# Mutating a helical minibinder against a DUF427 protein

The site on this DUF427 domain-containing protein, from an unclassified Novosphingobium, posed a mixed chemical problem. Its strands and loops offered aromatic rings alongside amides and charged groups. A binder had to cover the rings without burying polar atoms that lacked a partner. All structures and binding effects here were computed, not measured.

Target sequence: MRSSGFLTRPEYRIDLVPLPVVVQARTPSRLIAATRHALRLDEQNHEPVVYFPSASVDLTALVPMPGRTTHCPYKGDARYWALSEAPDVPVAWSYPQVYPEVAGIAGMIAFYAERIAVSL

Starting minibinder: MSRYEQVYELVSGEIRSRGDFRLFRRLLALNESGDPEAFDRLFDLIKRAARNPRKRRAALSILARARP

Co-folded model of the target and the binder:
């Protein structure tokens, strides 16, 4: 992994908050994920992001985008997924390996709110 | 319309300094391509340089939407 951004900015705020309620991710036609074990990630200057355990996600609805990778100095390298019916448009991401400060989201999946409705 | 196109439309006319406008365009493009270090710099630039408070708040809200 590249060096952690927390080494140079230890004051950077990311908080992980367990959500012990049913949380769902949906398209108009499909339930993509449902769990009682989601985490809310609160990051400075960002709206909260809900992360789903990978086991709670219906991977038959998604296709990986293996050529798409981005780097966050605080979370790691992101991998992306599209809906299987629209394989060129990313709808989800995951960080397979993360820095210790965000260990709880390793391998979990989050969704773009513009494309996937997340509800509590 | 992408969130980055929306931000451009809201605040491009609100940034008066030529230097700030060039930086805005560069940071917007870097952010759009997924460079997360550009996000905080773009956020801060809009906060200090976009003069219209309603358009500034709207642009910052759009940028902050759920993302990696």

In the starting model, binder helix 3 carried P36 against target P73, F39 against target N45 and H46, and F43 against target N45. Binder D40 formed a salt bridge with target R9 and a hydrogen bond with target N45. On helix 4, A64 touched target H46 and made a backbone hydrogen bond with target E47. In the tail, R67 met target H46 and P68 rested on target Y80, W93 and Y112. Binder R3 and R65 both paired with target E114.

Every mutation below was in the binder. Each variant was built on the running best, initially the starting design, and compared with it.

## 1. R22A/L23A/A64R/P68H

R22A/L23A/A64R/P68H was predicted to impair binding severely, and the model could not place the variant reliably. R22 and L23, on helix 2, had made no lasting target contact. Arginine may have crowded the backbone hydrogen bond at position 64, and histidine may have fitted the target's aromatic rings poorly, but the four effects could not be separated.

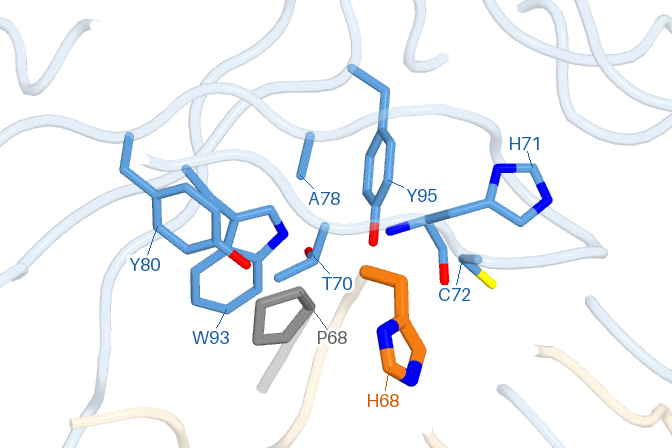
P68H near target Y80, W93 and Y95, with the old side chain gray, the new one orange and target residues blue. The close-ups each come from a single predicted structure, whose polar contacts are dashed; some don't hold up in repeat predictions, and the text doesn't count them.

## 2. F39L/F43L/R67K

F39L/F43L/R67K was inferior by the score, and its docking was uncertain. All three original side chains had lain against target N45 or H46. Their replacements lacked flat aromatic or guanidinium faces, so coverage of that loop may have suffered.

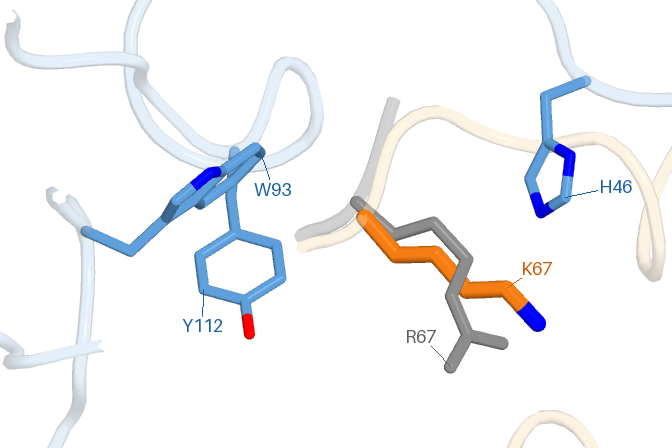
R67K near target H46, W93 and Y112.

## 3. E14Q

E14Q left predicted binding essentially unchanged and was not kept. Neither the acid nor the amide at this helix 1 position held a contact with the target, consistent with the charge mattering little.

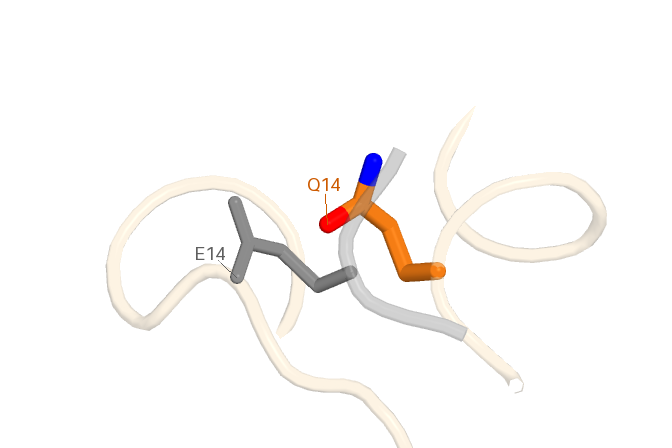
E14Q, with no target residue close enough to draw.

## 4. G34Q/F39N/A64T/P68L

G34Q/F39N/A64T/P68L was far inferior by the score and yielded no dependable complex. Loop residue G34 had only grazed target H71, whereas the other three had supported the interface around target H46 and W93. With all changed together, none could be singled out.

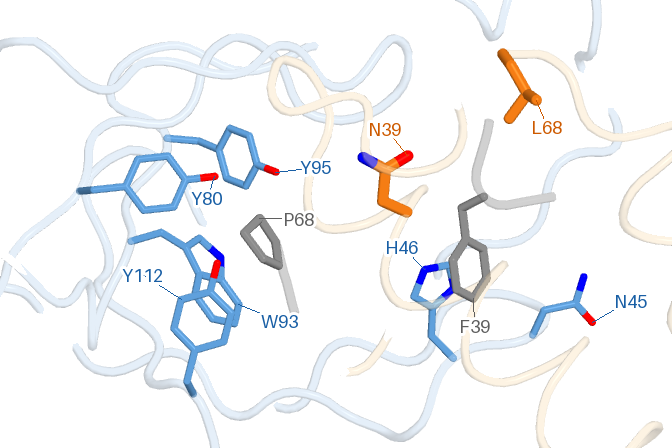
P68L and F39N laid onto the earlier design's pose, near target N45, H46, Y80 and W93.

## 5. A64V

A64V was predicted to improve binding and became the running best. Valine kept the backbone hydrogen bond to target E47 and extended side-chain contact from target H46 to N45 and E47. Binder S33 and P36 also reached the target's N-terminal segment, while F39 lost target N45 and R67 lost target H46. The gain may therefore have reflected a shifted fit as well as the added methyl groups.

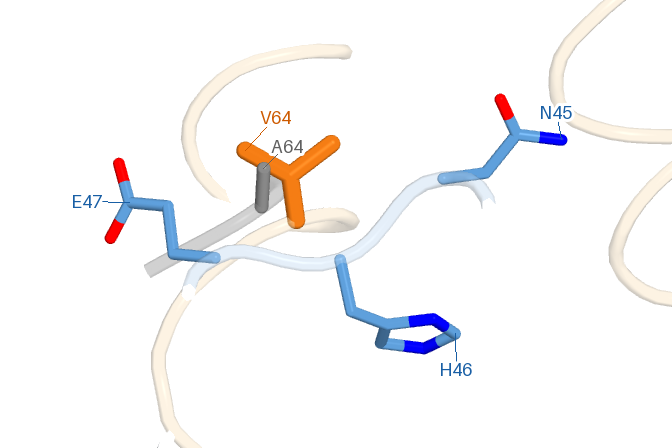
A64V beside target N45, H46 and E47.

## 6. E14Q/F43V/I62L

Superior by the score, E14Q/F43V/I62L was carried forward. Valine at position 43 still touched target N45, so that contact did not require a ring. Positions 14 and 62 had no persistent target contact before or after. E14Q had been neutral alone, which pointed toward the other two mutations, but the contacts did not explain the gain.

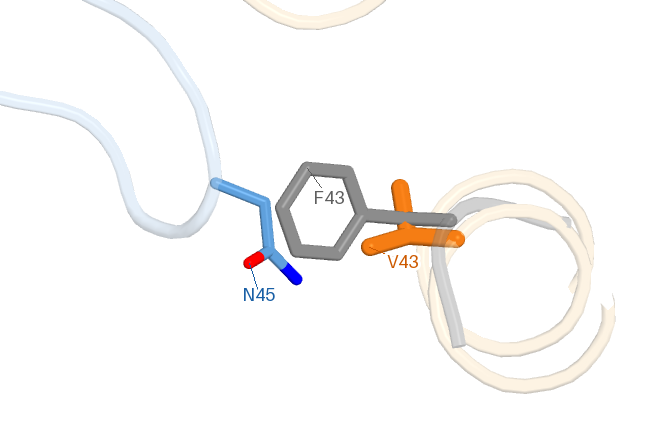
F43V beside target N45.

## 7. L63N

L63N was predicted to impair binding greatly, leaving no trustworthy placement. The leucine, on helix 4, had only brushed target H46. Asparagine is polar and a poor helix former, so it may have disturbed the binder's own packing next to position 64.

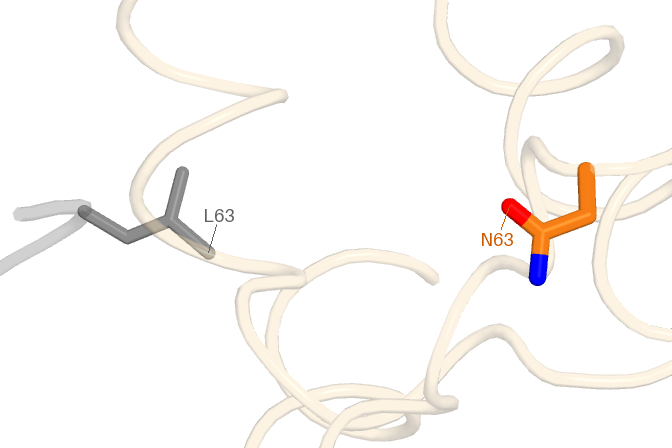
L63N laid onto the earlier design's pose, with no target residue close enough to draw.

## 8. P68H

P68H alone was far inferior by the score, and the model found no convincing docking. In the running best, the proline had nestled against target Y80, W93 and Y95. Its compact, nonpolar ring probably suited those aromatic faces better than a larger, polar imidazole. This mutation might also have sufficed to undermine variant 1.

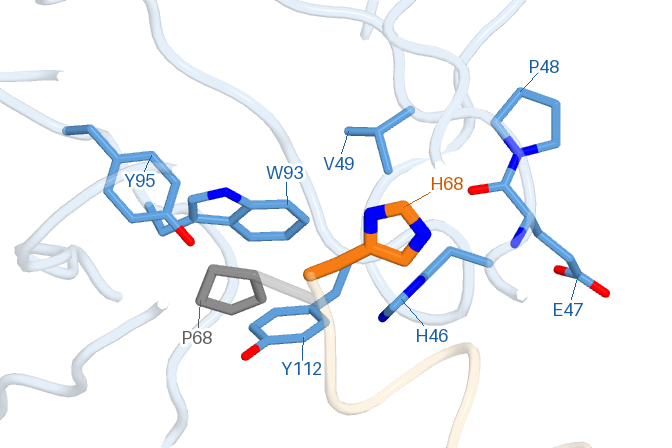
P68H laid onto the earlier design's pose, near target W93, Y95 and Y112.

## 9. V64A

The reversion V64A was predicted to improve binding and gave a new running best. Alanine kept target H46 and the backbone hydrogen bond to target E47, giving up valine's extra contacts. Meanwhile, binder R3 and R67 gained salt bridges with target E114, and R65 came against target E47. Valine had been favored before E14Q/F43V/I62L arrived, so the preferred size here apparently depended on the rest of the binder.

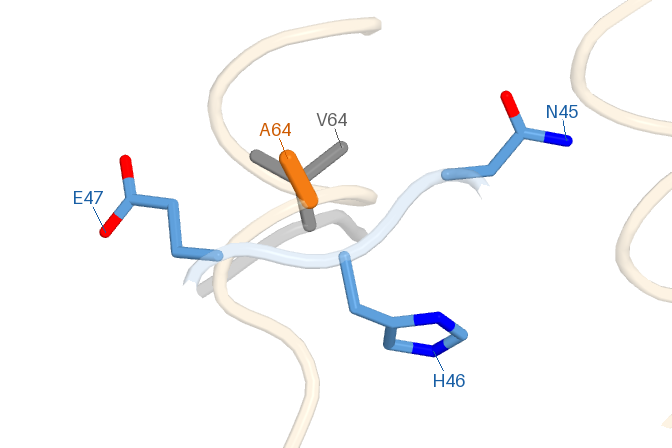
V64A beside target N45, H46 and E47.

## 10. R3D/P36K/R65E

A large loss of binding was predicted for R3D/P36K/R65E, which could not be docked reliably. R3 had paired with target E114 and R65 had lain against target E47, so both charge reversals risked repulsion. P36 had fitted against target T8, P73 and Y74, and lysine there would bring a positive charge near target R9. Any of these could have contributed.

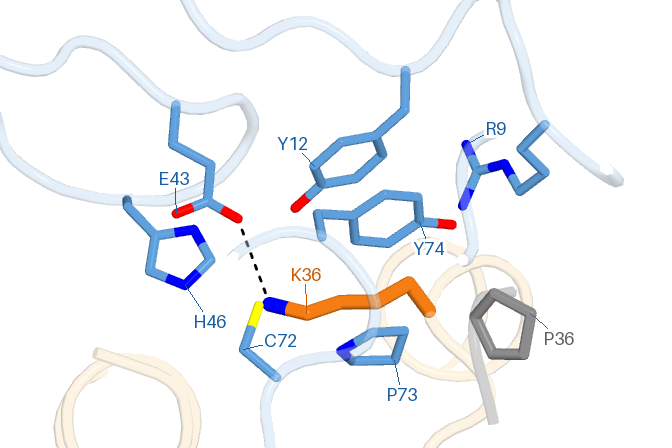
P36K near target R9, Y12, P73 and Y74.

## 11. D35N/E37Y/R65I/R67K

D35N/E37Y/R65I/R67K proved far inferior by the score, with its position on the target unresolved. Binder D35 had skimmed target P73, E37 had touched target R9, and R65 had met target E47. R67 had contacted target V49, W93, Y112 and E114. Lysine preserved that charge, but E37Y and R65I each removed one beside an oppositely charged target residue, a plausible cost.

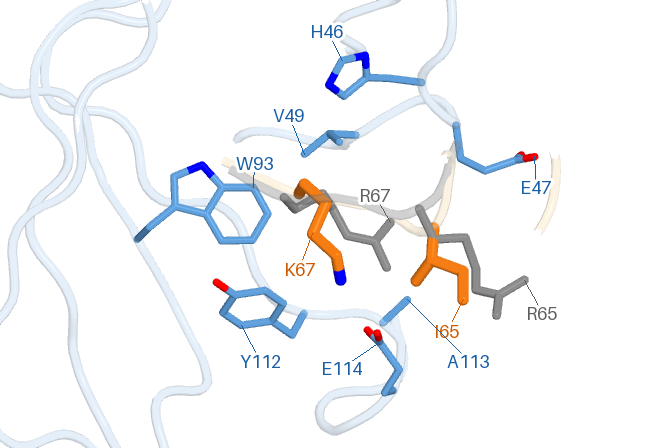
R67K and R65I near target E47, V49, W93, Y112 and E114.

## 12. R3Y/E37Q/L63F/R65Y

R3Y/E37Q/L63F/R65Y was predicted to impair binding sharply and produced no credible complex. It removed the charges facing target E114, R9 and E47, and enlarged L63, which had lightly touched target N45 and H46. Lost charge pairing and crowding were both possible causes.

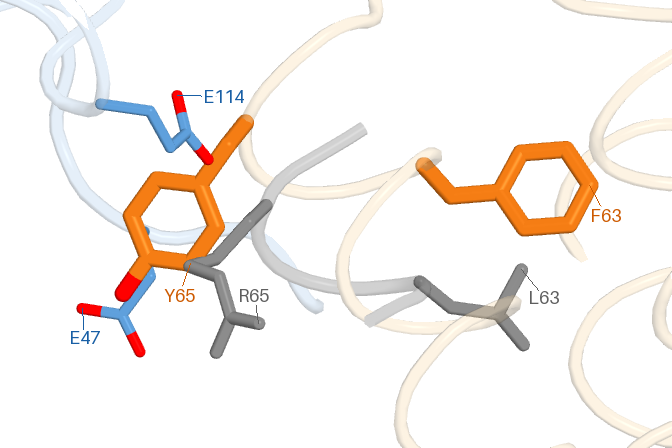
R65Y and L63F near target E47 and E114.

## 13. F39H

By the score, F39H was inferior and was not kept. Histidine preserved phenylalanine's contacts with target N45 and H46, and added hydrogen bonds to the N45 backbone and to H46. Elsewhere, binder P36 gained target Y12 but lost target T8 and R9, and S33 lost its hydrogen bond to target R2. The new bonds apparently did not outweigh those losses or the cost of burying a polar ring.

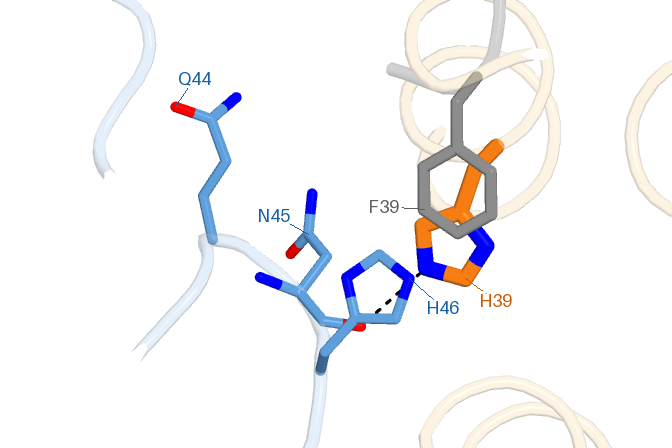
F39H beside target Q44, N45 and H46.

## 14. N31D/F39H/A50V/S61R

N31D/F39H/A50V/S61R was superior by the score and became the running best. H39 made the same hydrogen bonds as in variant 13, but binder E37 now also formed a salt bridge with target R9 and a hydrogen bond with target Y74. Positions 31 (helix 2) and 50 (a loop) held no target contacts, and R61 (helix 4) just reached target E47. These three mutations together reversed the outcome of F39H alone, perhaps by adjusting how the helices sat, though their separate roles were unknown.

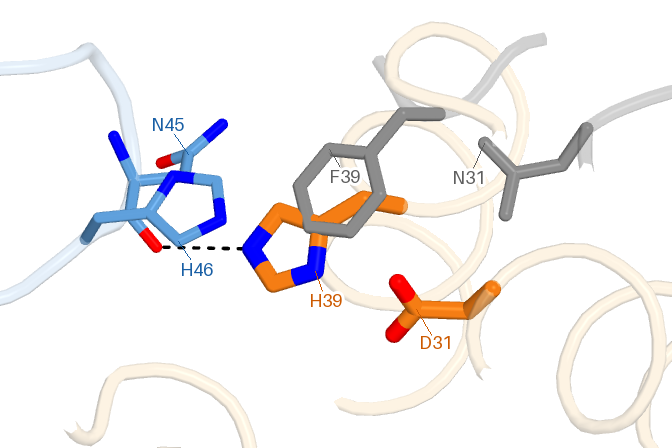
F39H and N31D, with target N45 and H46.

## 15. A66G

A66G made no appreciable difference by the score and was not retained. This tail alanine had made only glancing contacts with target V49, W93 and F111 through E114. Glycine still skimmed target V49, W93 and Y112, suggesting that the methyl group contributed little.

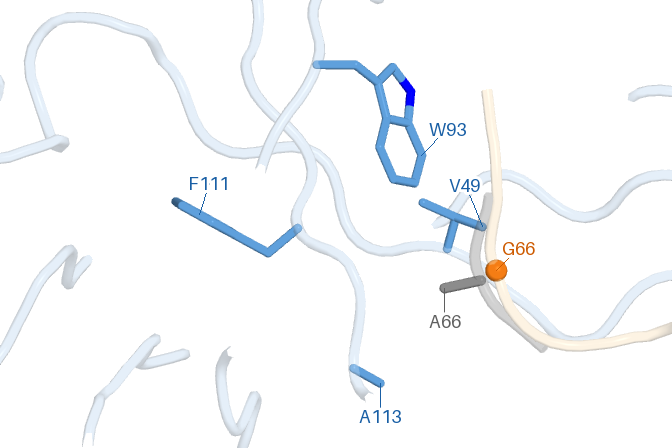
A66G near target V49, W93, F111 and A113.

## 16. P68F

P68F was predicted to impair binding markedly. Phenylalanine left target Y80 and W93, lying instead against target Y112 and R115. Binder A66 took up contact with target W93, but the salt bridges from R3 to target E114 and from E37 to target R9 disappeared. The larger ring probably did not fit proline's place and shifted the binder.

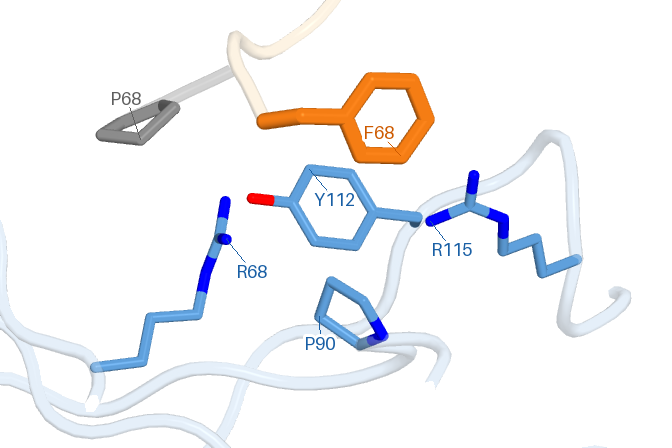
P68F, with the old binder laid onto the new pose, near target Y112 and R115.

## 17. H39F

The reversion H39F was far inferior by the score. Phenylalanine still covered target N45 and H46 but could form neither of histidine's hydrogen bonds. Binder P36 gained target H71 while losing target Y12 and Y74, and E37 no longer lay against target R9. Set beside variant 13, this suggested that histidine paid off only with N31D/A50V/S61R, or some of them, in place.

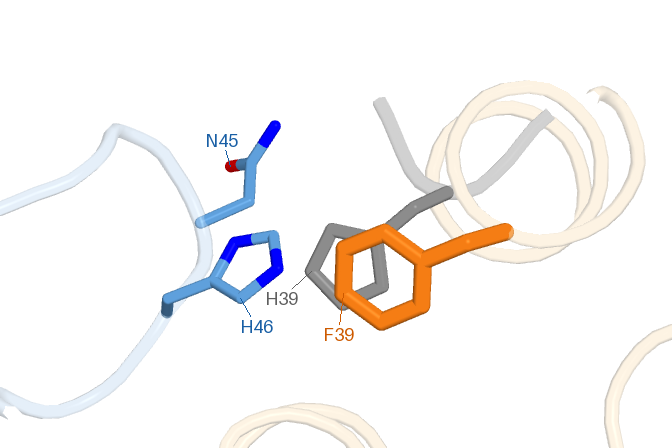
H39F beside target N45 and H46.

## 18. P36A/E37V/A64N/R67K

For P36A/E37V/A64N/R67K, binding was predicted to be greatly impaired. A36 kept target P73 and Y74 but lost Y12. V37 gave up the salt bridge to target R9 and the hydrogen bond to target Y74, and binder H39 lost its hydrogen bond to target H46. N64 and K67 preserved their predecessors' contacts, so helix 3 was the likelier source of the loss, though no mutation was isolated.

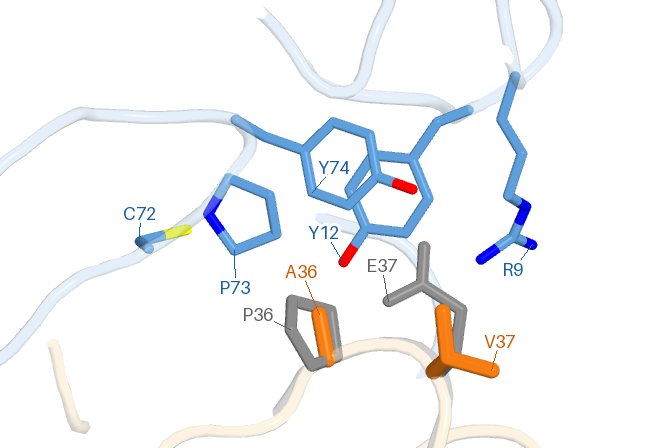
P36A and E37V near target R9, Y12, P73 and Y74.

## 19. G34A/H39F/V43P

G34A/H39F/V43P was far inferior by the score, without a reliable bound arrangement. H39F alone had already been costly on this background. Proline at position 43, where valine had met target N45, probably also distorted helix 3, and alanine may have restricted the loop where G34 had grazed target H71 and P73.

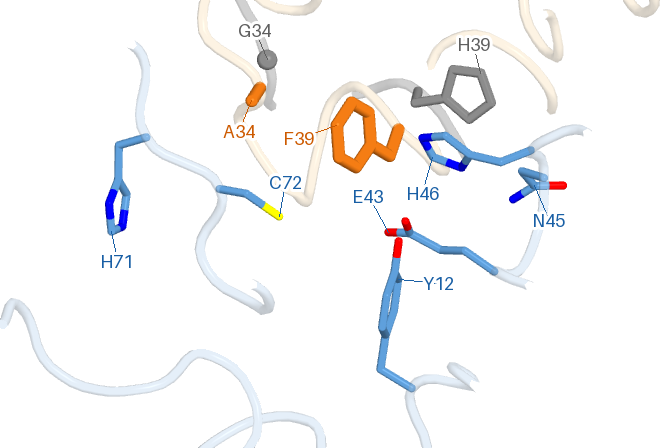
H39F and G34A near target N45, H46, H71 and C72.

## What the target favored

Variant 14 was the best overall, differing from the start by E14Q/N31D/F39H/F43V/A50V/S61R/I62L. It was far superior by the score, and its interface was modelled with confidence.

Final sequence: MSRYEQVYELVSGQIRSRGDFRLFRRLLALDESGDPEAHDRLVDLIKRAVRNPRKRRAALRLLARARP

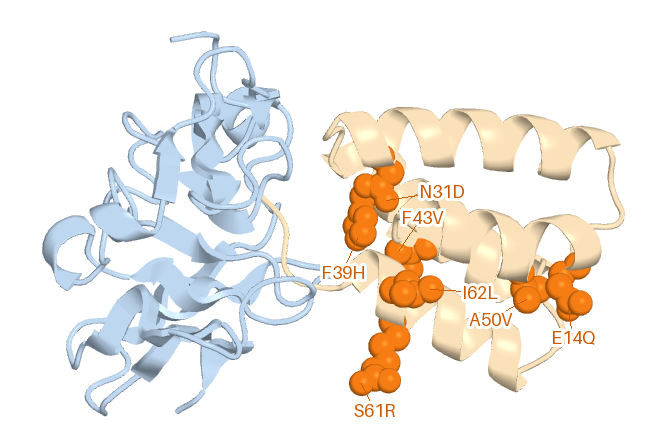
The final complex, with the target pale blue, the binder pale orange and side chains that differ from the start as orange spheres.

The predictions favored a compact proline at binder position 68 against target Y80, W93 and Y112; histidine and phenylalanine each fared badly there. Around target N45, H46 and E47, the best design combined a hydrogen-bonding H39, a modest nonpolar V43 and a small A64 with its backbone hydrogen bond. The preferences at 39 and 64 both depended on other binder residues.

Binder P36 covered target Y12, P73 and Y74. The acids E37 and D40 faced target R9, the arginines R3 and R65 faced target E114, and R67 lay against target H46. Support for these residues came from modelled contacts and combined mutations, so it was less direct.

The predictions argued against removing or reversing those charges, enlarging position 68, replacing L63 with asparagine, and probably putting proline in the middle of helix 3. Positions 14 and 66 tolerated the conservative mutations tried.